# Nanobody edits against an OmpR/PhoB-type domain

A helix-borne tyrosine, flanked by glutamates and aliphatic side chains, marked the binding site on the target, an OmpR/PhoB-type domain-containing protein from Lachnospiraceae. The binder was a 123-residue nanobody. The structures and binding effects described here, however plausible, were computed and not measured.

Target sequence: MQNILEERVHFGKWDIEFKKKRMIYDGTEIVITDLQWDILEFLMSDSELSFSIKEIAYATNIEVYEAQIYVEELLKTIKEQTGSAIVQKNEERYSFVEITN

Starting nanobody: QVQLVESGGGLVQAGGSLRLSCAASGSISSINIMGWYRQAPGKERELVAAISRTGVTDYADSVKGRFTISRDNAKNTVYLQMNSLKPEDTAVYYCNFVQYTYIGGIKYRDEYWGKGTPVTVSS

Structure prediction before any mutation:
């Protein structure tokens, strides 16, 4: 059911409103681009899995040779705005992660 | 209308340095990726380096540690500092700008290329 990502998700200091494409960390809104949002939604669609750059590119309709930069930029943007993470990288694979601290 | 203007190429001896620059005209404050590609005679065009608006970079393995990409968002300009040049770096270097735009929920990719600037590294 496509509507699972249209609901609000709350964990730790995070508050994510999928329908409105809004992310709040510790009361502060986190600004990301539409492209970054597409990547994040894909990673959250199956939080038990990690994905390669190629898999992310194909799932989000991004050119493979560009996807590394966009995924890394998402990680950087989240870290800079929150000091925390919602996506982690392990051995060239990327996954959504519920970091509560 | 976006136009790319390259400069900085030329002839240099091995071990030398060159700095390439490429400026875009027009109102393009939303360029996602700026990059440099190169094509040597008889070979396919290959990525040399790319940089996002916020400074995330990607380099070809063959140039890591020797080349540095940077960009000035206010001037819509990308640079490539090429140090410790080798004869195998000889190629025509092309700048490349990429932008994604969302219209009515549809994602569009726009891509711009320079005409290329030759770099020759003599032994």
């Amino acid at each position: 059911m496509q509507n699972i990502l249209e609901e609000r998700v709350h964990f730790g200091k995070w508050d994510i409103e999928f329908k409105k494409k809004r992310m709040i960390y510790d009361g502060t809104e986190i600004v990301i681009t539409d492209l970054q949002w597409d990547i994040l939604e894909f990673l959250m669609s199956d939080s038990e899995l990690s994905f390669s750059i190629k898999e992310i590119a194909y799932a989000t309709n991004i050119e493979v040779y560009e996807a590394q930069i966009y995924v890394e930029e998402l990680l950087k943007t989240i870290k800079e705005q929150t000091g925390s993470a919602i996506v982690q990288k392990n051995e060239e694979r990327y996954s959504f992660v519920e970091i509560t601290n | 209308q976006v136009q790319l203007v390259e400069s900085g190429g030329g002839l240099v001896q091995a071990g030398g340095s060159l700095r390439l620059s490429c400026a875009a005209s027009g109102s393009i404050s939303s360029i996602n990726i700026m990059g440099w590609y190169r094509q040597a005679p008889g070979k396919e065009r290959e990525l040399v380096a790319a940089i996002s608006r916020t400074g995330v970079t990607d380099y070809a393995d063959s140039v890591k540690g020797r080349f540095t990409i940077s960009r000035d968002n206010a001037k819509n300009t990308v640079y490539l500092q090429m140090n410790s040049l080798k004869p195998e770096d000889t190629a025509v270097y092309y700048c490349n700008f990429v932008q994604y735009t969302y219209i009515g929920g549809i994602k569009y990719r726009d891509e711009y290329w320079g005409k290329g600037t030759p770099v020759t590294v003599s032994s």

Numbering is sequential along each chain, with no antibody scheme applied. All edits were made in the binder, each round building on the best design so far.

## Round 1: K107R

K107R, in CDR3, left predicted binding about the same and was not kept. The lysine formed a salt bridge with target D38 and a hydrogen bond to the backbone of target T60. Arginine preserved both and also reached target L35 and the N61 backbone. Small losses at binder T54, V56 and Y102 may have offset these gains.

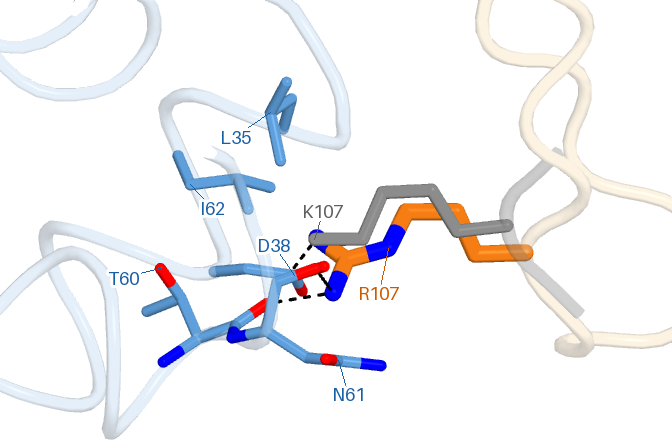
K107R is shown with the old side chain in gray, the new one in orange, and target residues including D38, T60 and N61 in blue. Each close-up shows one of several predicted models, with close polar atoms joined by dashes; the text follows the consensus of the predictions, so the two can differ.

## Round 2: I33L/S52L/Y100H

With I33L/S52L/Y100H, predicted binding was far weaker, and the edits were dropped. In CDR1, I33 had rested against target E66, I69 and Y70, while S52 in CDR2 had hydrogen-bonded to target E73, a bond leucine's side chain cannot make. Y100 in CDR3 had nestled among target L35, I62, E66 and Y70. The variant could not be placed reliably, so its contacts were unknown.

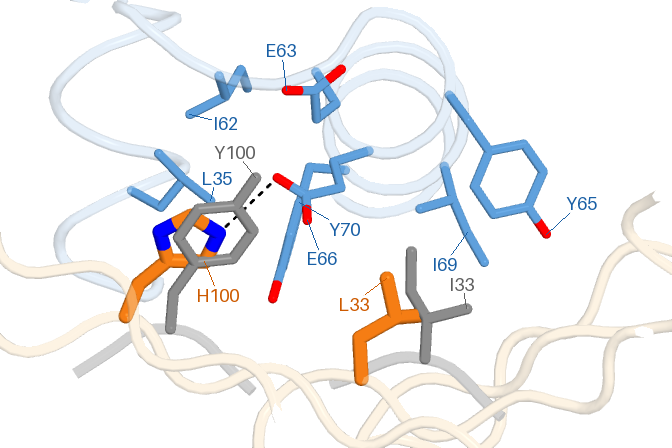
Y100H and I33L are shown near target L35, I62, E66, I69 and Y70.

## Round 3: K107A

The K107A variant was predicted to bind more weakly and was discarded. No dependable structure emerged, but alanine has neither the charge nor the reach to engage target D38 and the T60 backbone. Together with round 1, this suggested that the position suited a long, basic side chain.

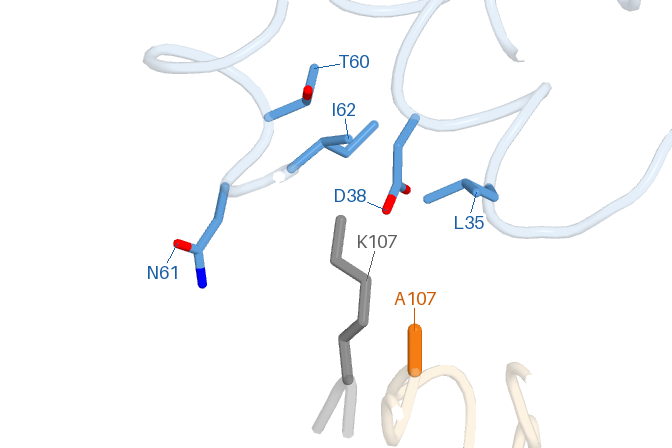
K107A, laid onto the earlier design's pose, is shown near target L35, D38 and T60.

## Round 4: D58L/Y100K/R109W

D58L/Y100K/R109W gave much weaker predicted binding and was rejected. D58 in CDR2 had touched target I69, and R109 in CDR3 had formed a salt bridge with target E66 and a hydrogen bond with Y65. Losing that charge and the Y100 ring were both plausible costs, but the binding mode was uncertain and the edits could not be separated.

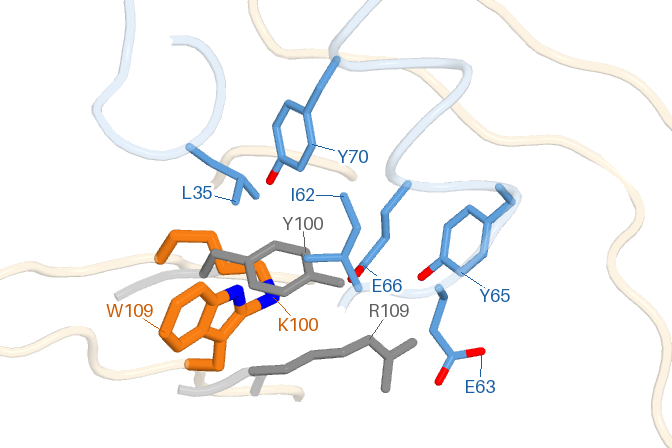
Y100K and R109W are shown near target I62, Y65, E66 and Y70.

## Round 5: I51N/D58G/Y102H

Predicted binding was also far weaker for I51N/D58G/Y102H, leaving the starting design in place. In CDR2, I51 had only grazed target I69, which D58 also touched. Y102 in CDR3 had lain against target D34 and L35 and hydrogen-bonded to D38. The shorter histidine might have missed that bond, though no trustworthy structure was available to check.

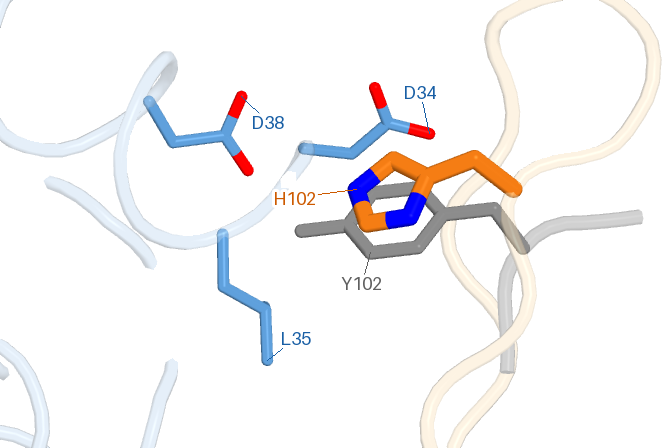
Y102H is shown near target D34, L35 and D38.

## Round 6: D58N

D58N was predicted to bind more tightly and became the best design so far. Asparagine kept the aspartate's contact with target I69 and added packing and a hydrogen bond with target Q68. A neutral amide can donate hydrogen bonds and avoids bringing negative charge to an acidic surface, which probably helped. The gain came despite loss of the salt bridge between binder K107 and target D38.

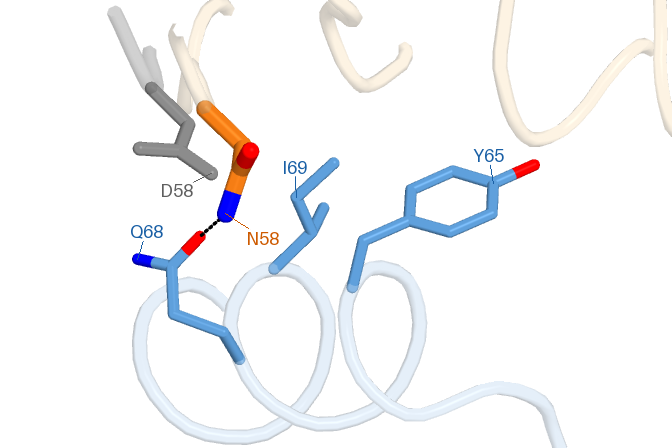
D58N is shown near target Y65, Q68 and I69.

## Round 7: A50L/S52T/Y100H

A50L/S52T/Y100H made predicted binding much weaker and was set aside. In CDR2, L50 extended the alanine's contact with target Y65 to I69, and T52 kept the hydrogen bond to target E73. H100 still bonded to target E66 and added a bond to Y70, but no longer packed against E66. Binder I33, Y37 and L47 all lost contact with target Y65, possibly because the bulkier L50 crowded it, although no edit was isolated.

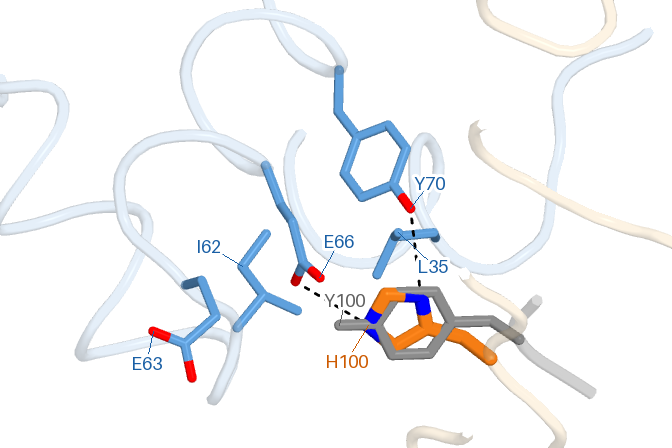
Y100H is shown near target L35, I62, E66 and Y70.

## Round 8: R109N

Predicted binding was weaker with R109N, so arginine stayed. Asparagine lost the salt bridge to target E66 and found no lasting partner, while binder E111 now lay near that same glutamate. R109 therefore probably served both to hold E66 and to buffer repulsion between the acids.

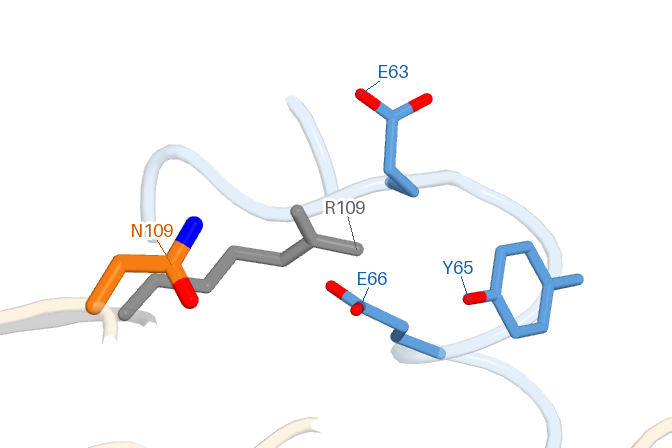
R109N is shown near target E63, Y65 and E66.

## Round 9: N32I/R53K/K107L

The N32I/R53K/K107L variant was predicted to bind far more weakly and was not retained. N32 in CDR1 had only brushed target L35 and Y70, as had R53 in CDR2 with target E73. Leucine's side chain could not replace the K107 hydrogen bond to the target T60 backbone. That fitted round 3, but the variant's placement was unresolved and the other edits may have contributed.

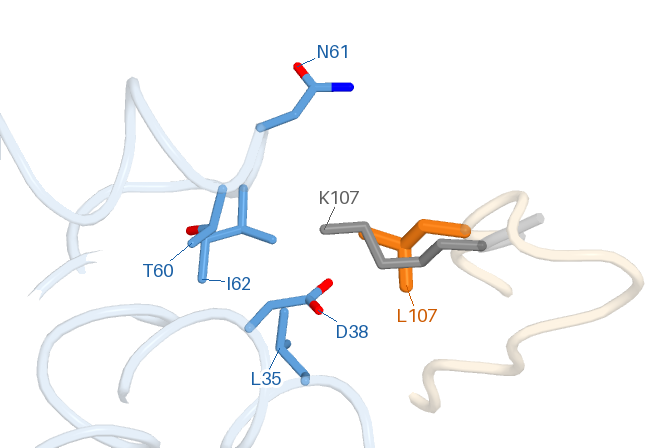
K107L is shown near target L35, D38 and T60.

## Round 10: N32R

N32R left predicted binding essentially unchanged and was not adopted. Where asparagine had made glancing contacts, arginine lay against target Y70 and formed a salt bridge with E73. Binder T54 lost its backbone hydrogen bond to E73, and I33 lost contact with target Y65, so the edit may simply have traded interactions.

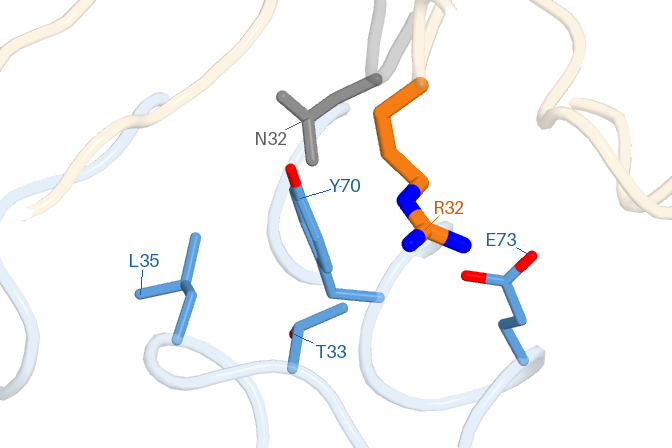
N32R is shown near target L35, Y70 and E73.

## Round 11: I31D/K107R/D110E

With I31D/K107R/D110E, predicted binding was stronger, and all three edits were carried forward. In CDR1, I31 had lacked a stable partner. D31 hydrogen-bonded to target T33, fitted against T33, L35 and Y70, and bonded to Y70 through its own backbone. R107 restored the salt bridge to target D38 and added the N61 backbone, while CDR3 position 110 stayed out of contact. Since K107R had been neutral in round 1, D31 was a plausible contributor, though it was not tested alone.

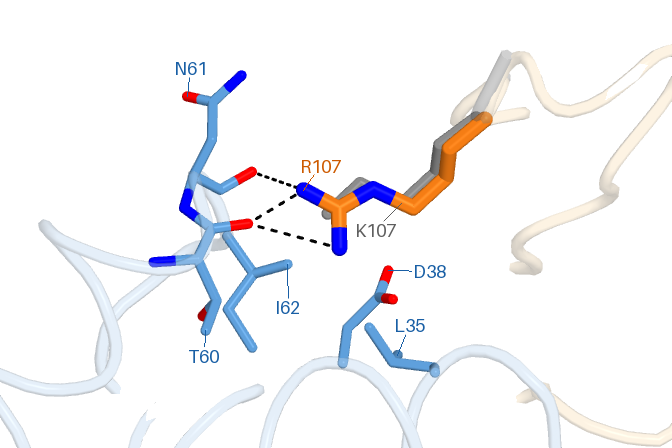
K107R is shown near target L35, D38, T60 and N61.

## Round 12: D31G/Y100D/R109E

D31G/Y100D/R109E led to far weaker predicted binding and was discarded. G31 merely skimmed target T33 and Y70, and D100 gave up the tyrosine's packing and its hydrogen bond to target E66. E109 replaced the E66 salt bridge with a potentially repulsive pairing of acids. Lost packing and added negative charge probably acted together.

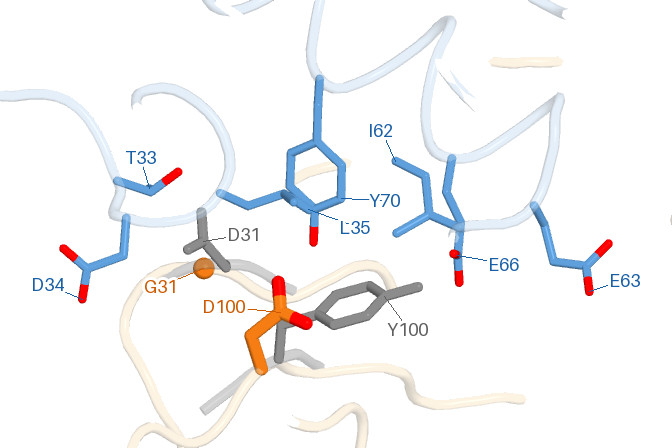
Y100D and D31G are shown near target T33, L35, E66 and Y70.

## Round 13: S30A/N32F/T101V

S30A/N32F/T101V was predicted to bind more tightly and became the best design so far. In CDR1, position 30 still just grazed target T33, and F32 kept the asparagine's backbone hydrogen bond to target Y70. CDR3 position 101 had no consistent target contact before or after. The contacts did not explain the gain.

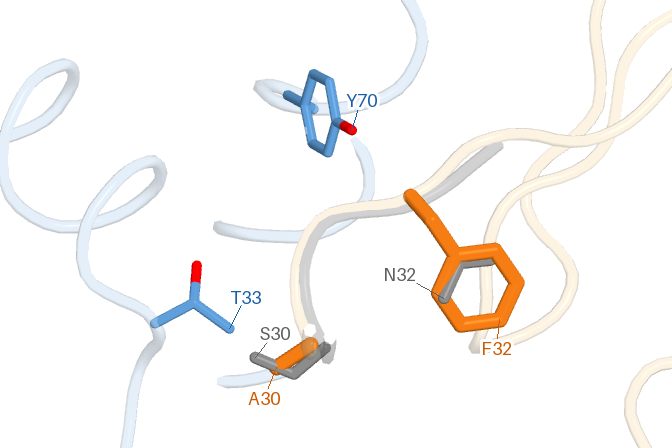
N32F and S30A are shown near target T33 and Y70.

## Round 14: R53P

For R53P, predicted binding was weaker, and the edit was dropped. Arginine had only lightly touched target T33 and E73, and proline held neither. Despite gains at binder Y37, T54 and N58, binder D31 lost its hold on target T33 and the L35 backbone. R53 may thus have helped position CDR1, or proline may have distorted CDR2.

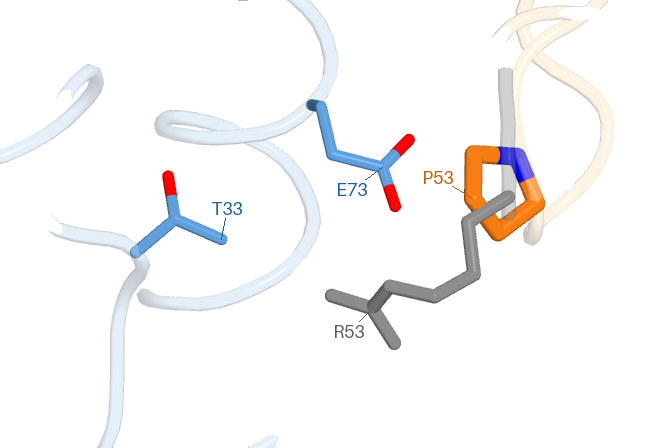
R53P is shown near target T33 and E73.

## Round 15: S52T/R53A/N96T

The S52T/R53A/N96T variant was predicted to bind much more weakly and was rejected. T52 kept the hydrogen bond to target E73 and added packing against I69 and E73. A53 no longer reached target T33, and T96 in CDR3 lost a faint contact with target Y65. Binder D31 and F32 lost their contacts with target Y70, and D31 its bond to the L35 backbone. This again hinted that R53 supported CDR1, without isolating its role.

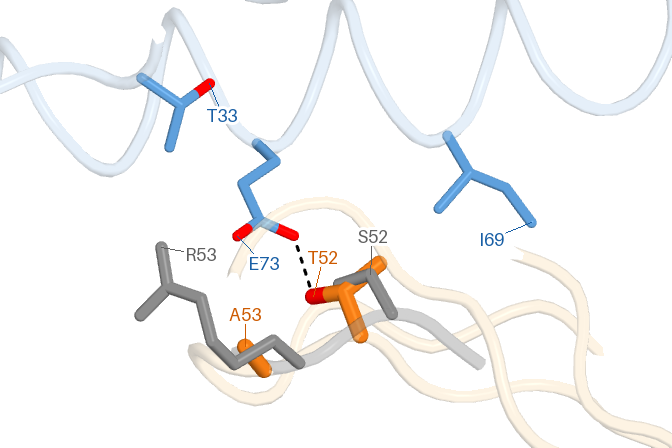
S52T and R53A are shown near target T33, I69 and E73.

## Round 16: R107Y

R107Y gave weaker predicted binding and was not kept. Tyrosine rested on target D34 and L35 and bonded to their backbone, but gave up the D38 salt bridge and the T60 and N61 backbone bonds. Binder D31 and F32 also lost hydrogen bonds. New contacts from binder R53, Y100 and R109 evidently did not compensate, consistent with a preference for a long, basic residue at 107.

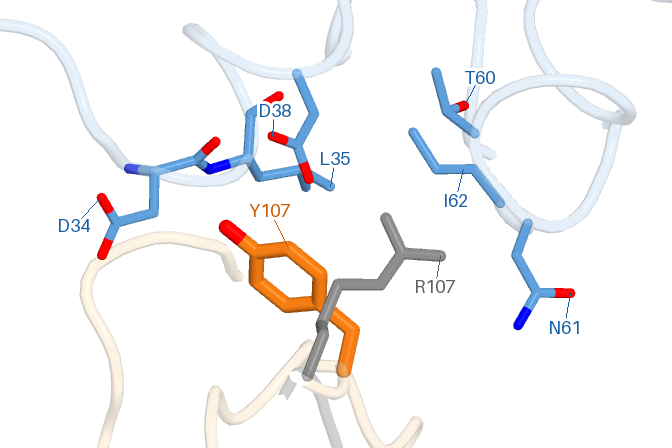
R107Y is shown near target D34, L35, D38, T60 and N61.

## The final design

The best design overall came from round 13 and carried S30A/I31D/N32F/D58N/T101V/K107R/D110E. It was predicted to bind far more tightly than the starting nanobody, with a confidently modelled interface.

Final nanobody: QVQLVESGGGLVQAGGSLRLSCAASGSISADFIMGWYRQAPGKERELVAAISRTGVTNYADSVKGRFTISRDNAKNTVYLQMNSLKPEDTAVYYCNFVQYVYIGGIRYREEYWGKGTPVTVSS

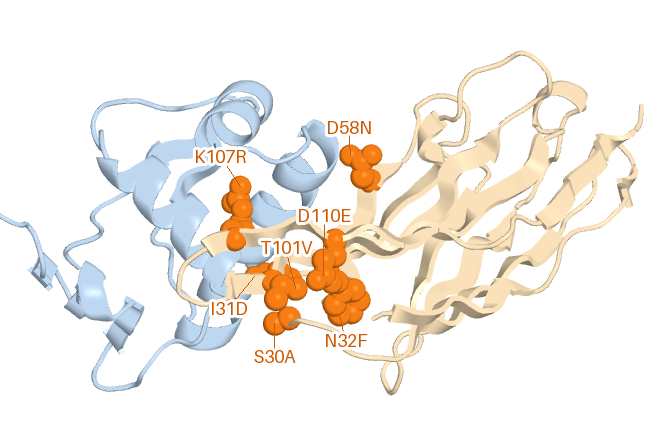
The final complex is shown with the target in pale blue, the binder in pale orange, and side chains that differ from the start as orange spheres.

## What the predictions favored

The predictions favored hydrophobic packing around target L35, I62, Y65, I69 and Y70, supplied by binder I33, L47, A50, V56 and Y100. Binder Y102 added a ring against target D34 and L35 and a hydrogen bond to D38. Every variant replacing Y100 or Y102 was predicted to bind far more weakly, although each carried other edits.

Single edits gave the clearest guidance. They favored a long, basic residue at binder 107, facing target D38 and the T60 backbone, arginine at 109 opposite target E66, and a neutral amide at 58 beside target Q68. The final design also used small hydroxyl side chains, S52 and T54, to bond to target E73, and D31 to bond to target T33.

The predictions argued against uncharged replacements at binder 107 or 109 and proline at 53 and, less directly, against acids near target E66 or extra bulk at binder 50. An added salt bridge did not by itself ensure stronger predicted binding, so new contacts had to be weighed against those lost elsewhere.